# Editing a minibinder against a UPF0102 protein

The target is UPF0102 protein JOZ60_06690 from a Verrucomicrobiota bacterium.

Target sequence: MGEKIAADYLRRNGFRILYKNFRSRRGGEIDLVCRDRREETLVFVEVKTRTTDAFGPPYAGLIQAQQDRIIQGAKEWLRLLNDPRVPYRFDVVEVLLKPTTRVHLIRGAFQMPDDIYW

Starting binder: MKKKLTQIQRLRKIRRIVRRELRTRRGRRASRAALLRRIREAVERELGGDIDFDMDLEALIEEFVIILARA

Predicted structure:
Amino acid sequence: MGEKIAADYLRRNGFRILYKNFRSRRGGEIDLVCRDRREETLVFVEVKTRTTDAFGPPYAGLIQAQQDRIIQGAKEWLRLLNDPRVPYRFDVVEVLLKPTTRVHLIRGAFQMPDDIYW
Amino acid sequence: MKKKLTQIQRLRKIRRIVRRELRTRRGRRASRAALLRRIREAVERELGGDIDFDMDLEALIEEFVIILARA
């Protein structure tokens, strides 16, 4: 599965995997919750797996609905930690399985919206 | 029927165990390795079968220790 490939890649690149497939009751979804040990930062990771590169560019960004689901899951995780000083970010890992396995990490793919305006 | 804990309920239980062990006199005096071992054993005892493949228990415990020790 692409998530295992992504997890292994992240471990080789200084991340520690804390939790996989976190889902909140409000529809939040996070593929991997990680600690970036180099940046000392909590990282919420979305894994995008493609079986071929025949359709579209390797990474075109996440649609807003997907970002919203990840944001909801991240808020639930951050509420659990209950410490507003914990730095965090959102990353995307793209895994292309064919013709050979290729992995790309997009650091800081999008930002947490400001809750004051919501 | 036996009630299965949700992901967030399991995480809250682990957090509670970590907080408890950090607050004991034995926990405050322990080396980091001994503290982490005690917490892992307590989590395995108290959660039992609710631990699953989705979590890296050792990593989660370390994360909670870092965050909660600041309090």

All structures here are computed, and every effect on binding is a judgment drawn from a predicted interface rather than a measurement.

## Step 1: L11M + M55F + E62T

In the starting binder, our first parent, L11 on helix 1 lies against the target's Y19, F22, W77 and L80. On helix 4, M55 touches target Y19 and E62 forms a salt bridge with target R16.

For this variant, predicted affinity falls sharply. F55 still meets Y19, but M11 loses F22 and T62 has no lasting partner. The blame cannot be assigned to any one edit.

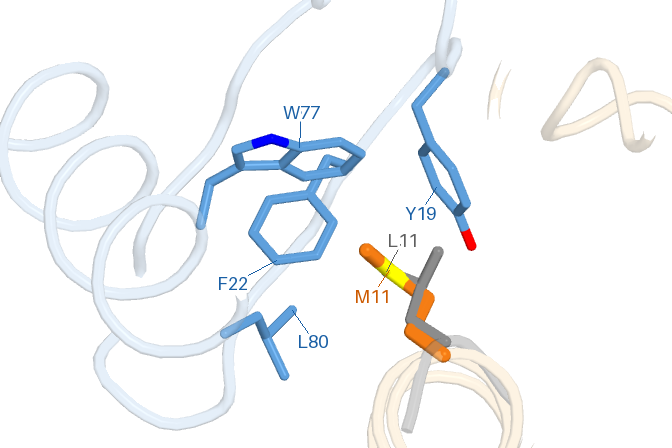
L11M beside target Y19, F22, W77 and L80, with the old side chain in gray, the new one in orange and target residues in blue. Dashes in these pictures mark polar contacts in a single prediction; the text goes by what most predictions agree on, which may be fewer bonds.

## Step 2: L11Q

This step changes only L11, replacing the contact to those four target residues with a polar side chain.

Modelled binding worsens greatly. Q11 keeps W77 and L80 but loses Y19 and F22, while binder R15 and F64 lose their packing against target L80. An amide probably suits this hydrophobic patch poorly.

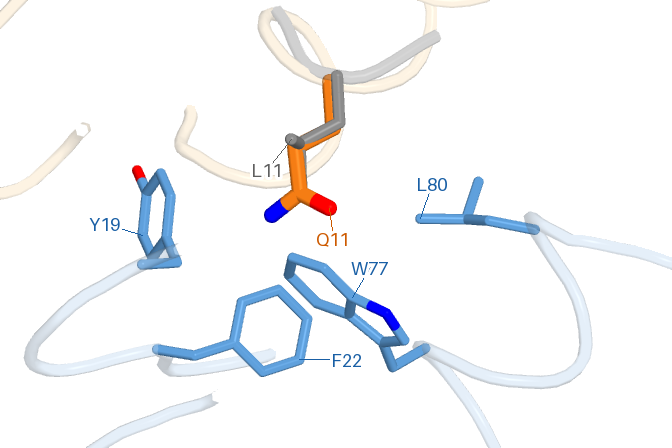
L11Q with target Y19, F22, W77 and L80.

## Step 3: D54E + D56L + E63I

Binder D54, in a loop, touches target Y19 and K20. D54 and D56 make backbone hydrogen bonds to target K20 and L18, respectively, while E63 rests on L18 and pairs with target R35.

Binding after these edits is predicted to be much weaker. The binder cannot be placed reliably, so there are no new contacts to read. Removing two acids near a basic surface may contribute.

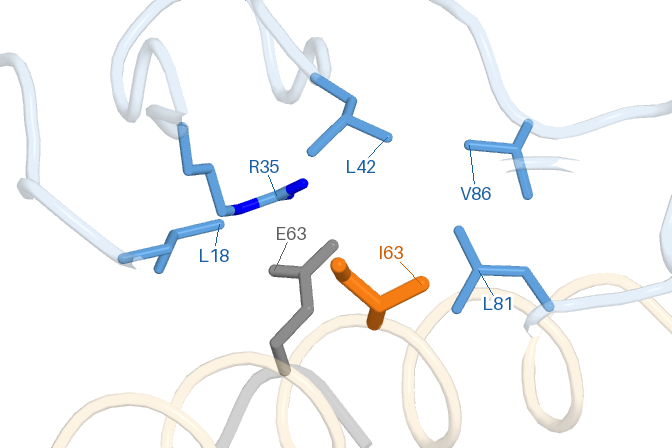
E63I with target L18, R35, L42, L81 and V86.

## Step 4: L60F

Binder L60, on helix 4, sits against the target's L18 and W77.

With L60F introduced, computed affinity drops steeply. F60 touches only W77, and binder I67 gains a contact with target D83. The rigid ring may be too bulky here, shifting how the helix sits.

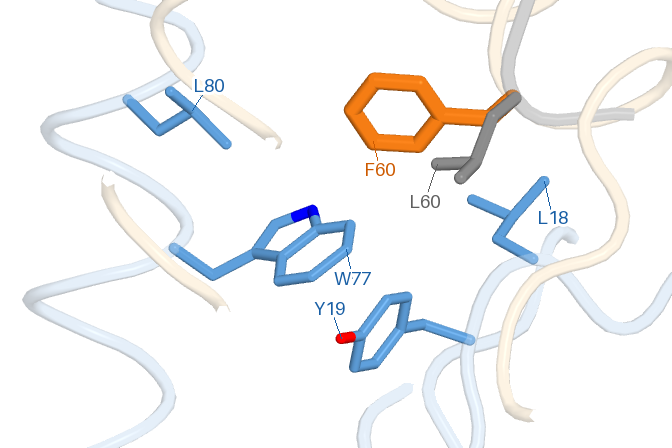
L60F with target L18, Y19, W77 and L80.

## Step 5: I8K

On helix 1, binder I8 contacts the target's F22 and L80.

As a variant of the parent, I8K is a weaker predicted binder. K8 trades both contacts for a salt bridge with target E76. One possible reason is that extra positive charge is unwelcome on this arginine-rich face, even with an acid to pair with.

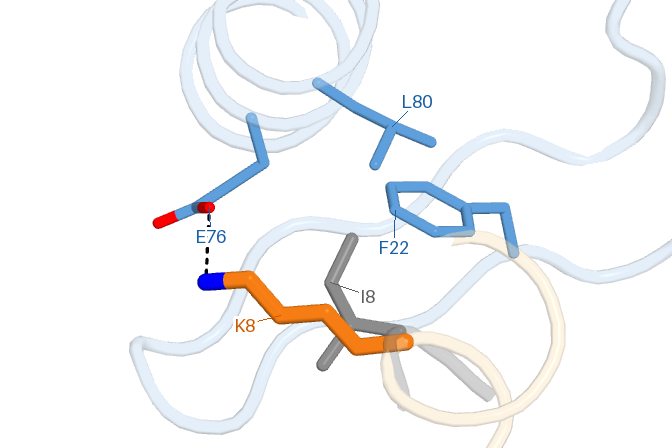
I8K with target F22, E76 and L80.

## Step 6: D56E + L60Y + E63D

All three parent residues lie on helix 4 and contact target L18. L60 also reaches target W77, and E63 pairs with target R35.

Expected affinity falls far below the parent's, and no dependable bound arrangement emerges. Both acid swaps preserve charge, whereas tyrosine repeats the bulk tried in step 4. That makes L60Y a suspect, though it is not isolated.

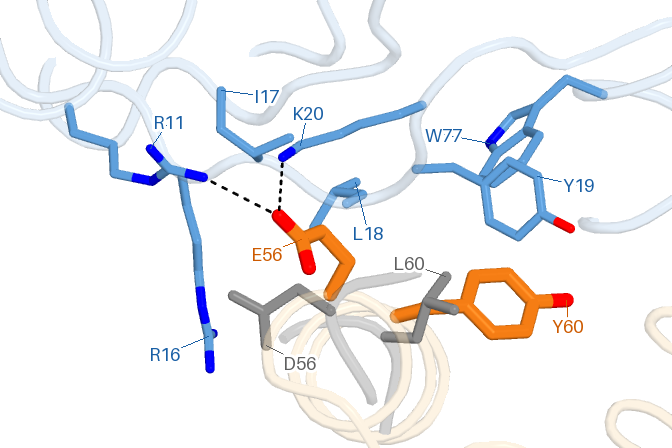
D56E and L60Y with target R11, R16, I17, L18, Y19, K20 and W77.

## Step 7: D54S + A59E + L60H

Binder D54 lies against target Y19 and K20, A59 against R16, and L60 against L18 and W77.

Predicted binding deteriorates badly, again without a trustworthy position for the binder. Another ring at position 60 could be responsible, but the other two edits cannot be excluded.

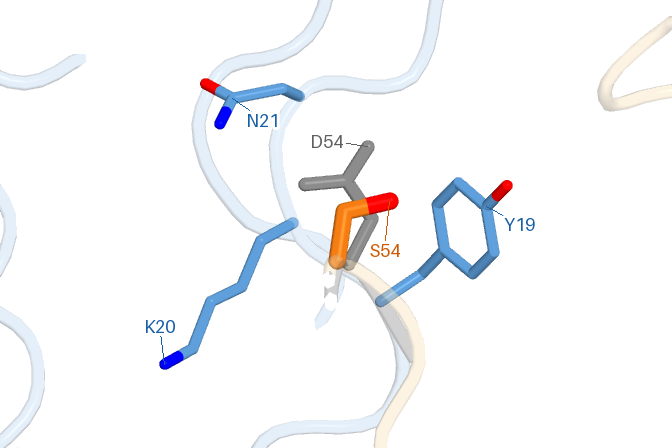
D54S with target Y19, K20 and N21.

## Step 8: A71Q

A71, the binder's last residue, makes no consistent contact with the target.

Binding after A71Q is predicted to be stronger. Q71 brushes the target's L81 and N82, while binder L60 loses its contact with target L18. The longer, polar side chain may help secure the binder's tail where a target helix ends, though such light contact explains little. This variant becomes the parent.

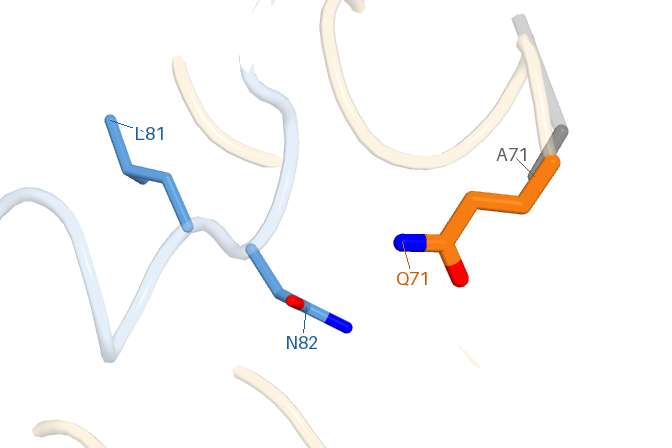
A71Q with target L81 and N82.

## Step 9: R29G + M55E + D56T

Binder R29, on helix 2, has no regular target partner. M55 touches target Y19, and D56 bonds backbone to backbone with target L18.

With these edits introduced, modelled affinity rises. G29 makes no steady contact, E55 grazes target R11, and T56 nestles against target I17 and L18. Binder Q7 gains a hydrogen bond to target Y19, while D54 loses its backbone bond to K20.

Threonine's branched side chain plausibly fits this target strand, and the lower net positive charge may also help. No edit can claim the gain alone, and all three pass into the new parent.

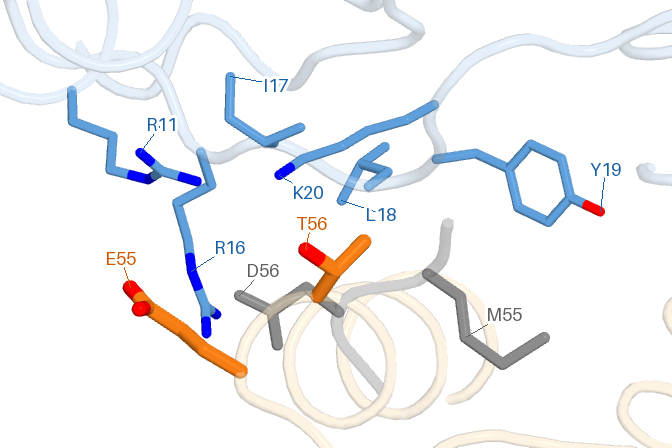
D56T and M55E with target R11, R16, I17, L18, Y19 and K20.

## Step 10: Q7L + E58W + I67W

Binder Q7 lies on target Y19 and F22, hydrogen bonding to Y19 and the backbone of N21 and R23. E58 only skims target R16, and I67 lightly touches target R35, L81, D83 and V86.

This variant is a far weaker predicted binder than the parent. L7 keeps the packing but cannot make the side-chain hydrogen bonds. W58 finds no stable partner, and W67 presses on target L81, V86 and P87. Binder L11 also loses Y19 and F22, and R70 loses its salt bridge to target D83. Lost polar anchors and added bulk are both plausible causes.

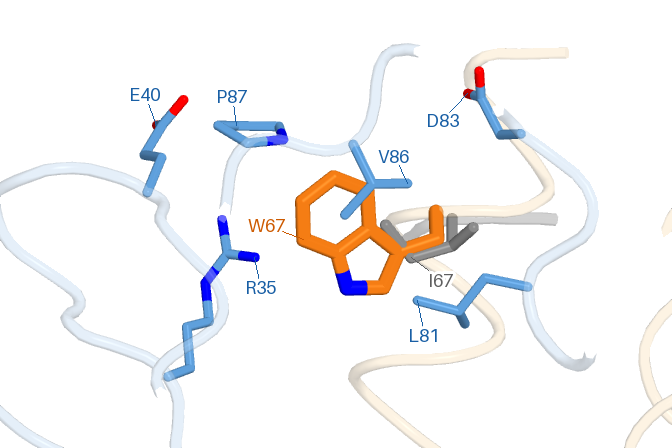
I67W with target R35, E40, L81, D83, V86 and P87.

## Step 11: E63D

Binder E63 rests on target L18 and forms a salt bridge with R35.

For the E63D variant, computed affinity stays about level. D63 preserves both interactions, and binder L60 regains target L18. The shorter acid apparently reaches well enough. The parent is kept.

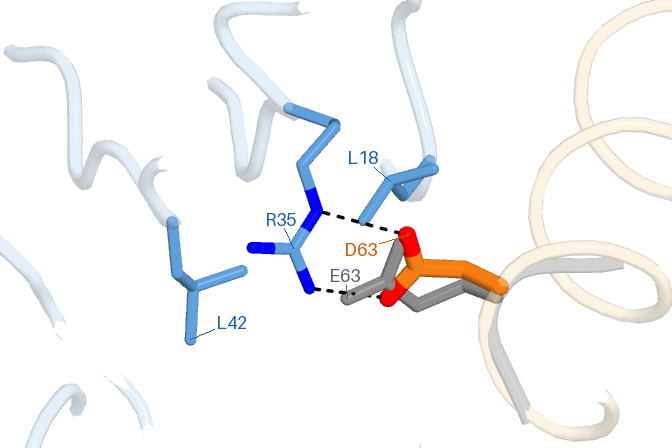
E63D with target L18, R35 and L42.

## Step 12: L60K

In this parent, binder L60 packs against target W77.

Predicted binding worsens. K60 leaves W77, touches target L18 and Y19, and hydrogen bonds to the L18 backbone. Together with the rings tried earlier, this suggests that the site prefers a compact, nonpolar side chain.

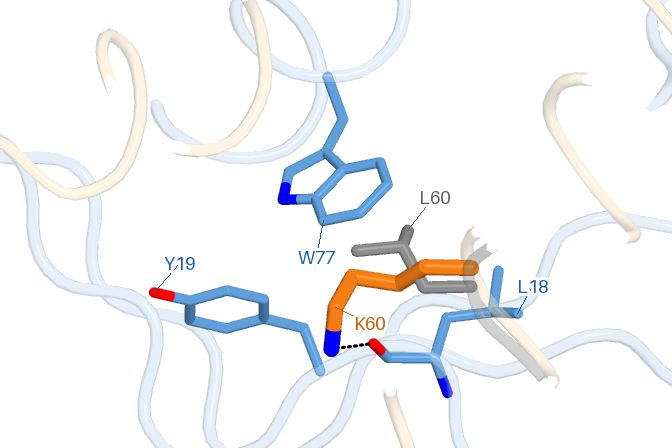
L60K with target L18, Y19 and W77.

## Step 13: R20A

Binder R20 sits on helix 1 with no persistent target contact.

Modelled binding after R20A is essentially the same. A20 has no partner either, as fits a position outside the interface. The edit is not carried forward.

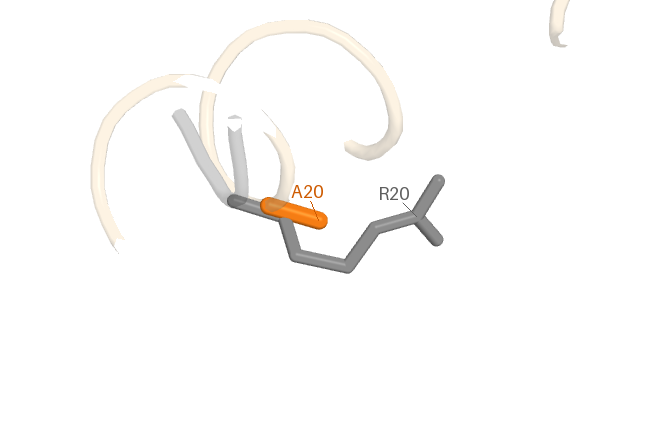
R20A, with no target residue near enough to be drawn.

## Step 14: R12W

On helix 1, binder R12 makes only glancing contact with target L80.

With R12W introduced, expected affinity holds roughly steady. W12 lies against target R79 and L80, but this added packing may be too exposed to matter. The parent stays.

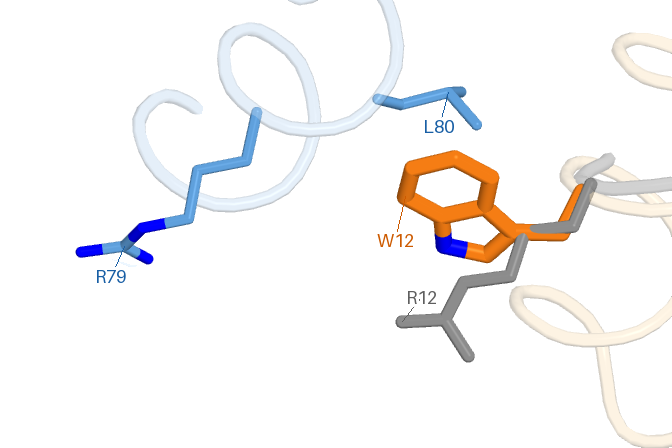
R12W with target R79 and L80.

## Step 15: R15Q + I67V + R70A

Binder R15 rests on target L80 and hydrogen bonds to its backbone. I67 grazes target R35, L81, D83 and V86, and R70 pairs with D83.

This variant is predicted to bind more weakly than the parent. Q15 keeps the hydrogen bond but not the packing, V67 touches only L81, and A70 loses the salt bridge. Binder Q71 also loses a hydrogen bond to the backbone of target N82. Shortening three side chains probably loosens the hold on this region, with each one's share unknown.

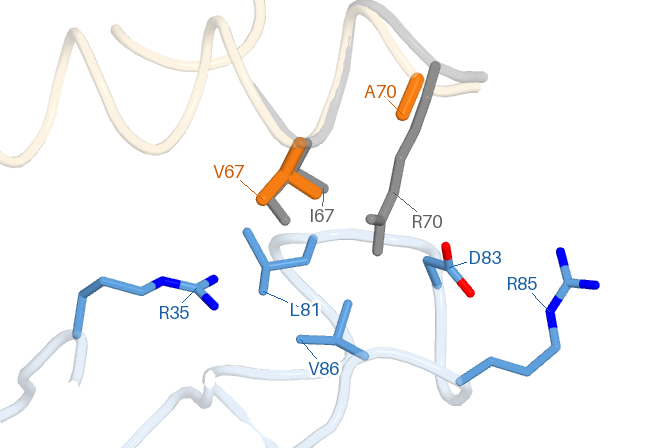
I67V and R70A with target R35, L81, D83, R85 and V86.

## Step 16: E62L

Binder E62, on helix 4, forms a salt bridge with target R16.

For the E62L variant, predicted affinity is little changed. L62 lies against R16, so contact with the arginine's hydrocarbon stem may substitute for charge pairing. The parent is retained.

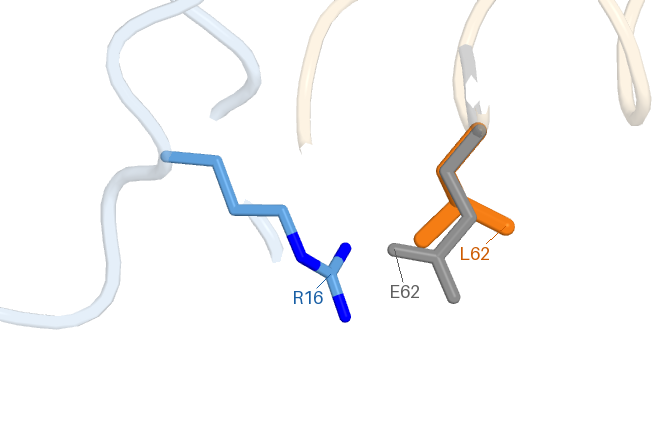
E62L with target R16.

## Step 17: I8E + E63D + I66M

Binder I8 now only brushes target F22 and L80. E63 contacts target L18 and R35, while I66 has no steady partner.

Computed binding holds at about the parent's level. E8 touches target F22 and S24 and forms a salt bridge with R25, but sits near the like-charged E76. D63 keeps its contacts and M66 reaches R35. Binder L60 regains target L18, while Q7 loses its hydrogen bond to Y19. Gains and losses may cancel, and these edits are not adopted.

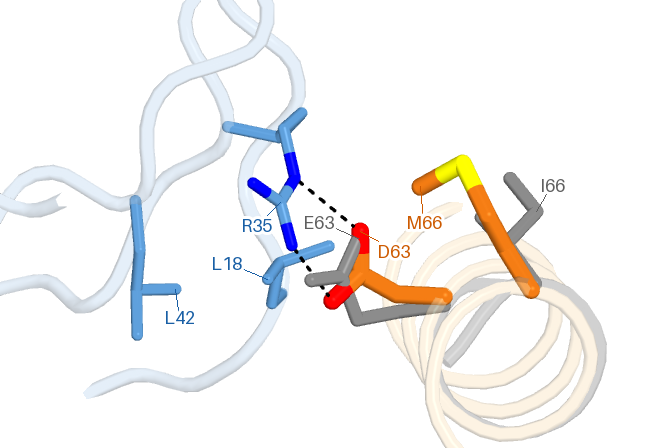
E63D and I66M with target L18, R35 and L42.

## What this target wants

The best design is the parent from step 9, carrying R29G + M55E + D56T + A71Q. It is predicted to bind far better than the starting binder, with a confidently modelled interface.

Final binder: MKKKLTQIQRLRKIRRIVRRELRTRRGRGASRAALLRRIREAVERELGGDIDFDETLEALIEEFVIILARQ

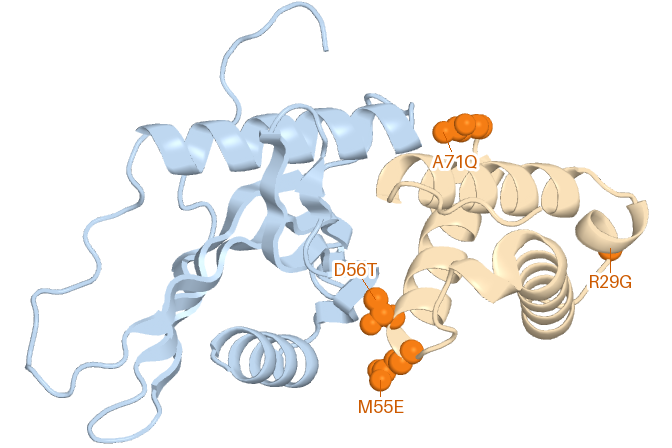
The final complex, with the target in pale blue, the binder in pale orange and side chains that differ from the start as orange spheres.

The predictions favor a hydrophobic center, with binder L11 against target Y19, F22, W77 and L80, L60 against W77, and F64 against L80 and L81. Leucine fares best among the residues tried at 11 and 60, while F64 is untested.

Around that center, they favor polar anchors: binder Q7 bonding to target Y19 and the N21 and R23 backbone, R15 to the L80 backbone, and Q71, in the final model, to the L81 and N82 backbone. Binder R70 pairs with target D83, and T56 packs against I17 and L18. Of these, only Q71 is supported by a single edit. Either acid at binder position 63 serves target R35, and glutamate or leucine at 62 serves R16.

The predictions argue against glutamine at binder position 11, rings or lysine at 60, and lysine at 8. Extra contacts at the rim, such as those of W12, bring no clear predicted gain.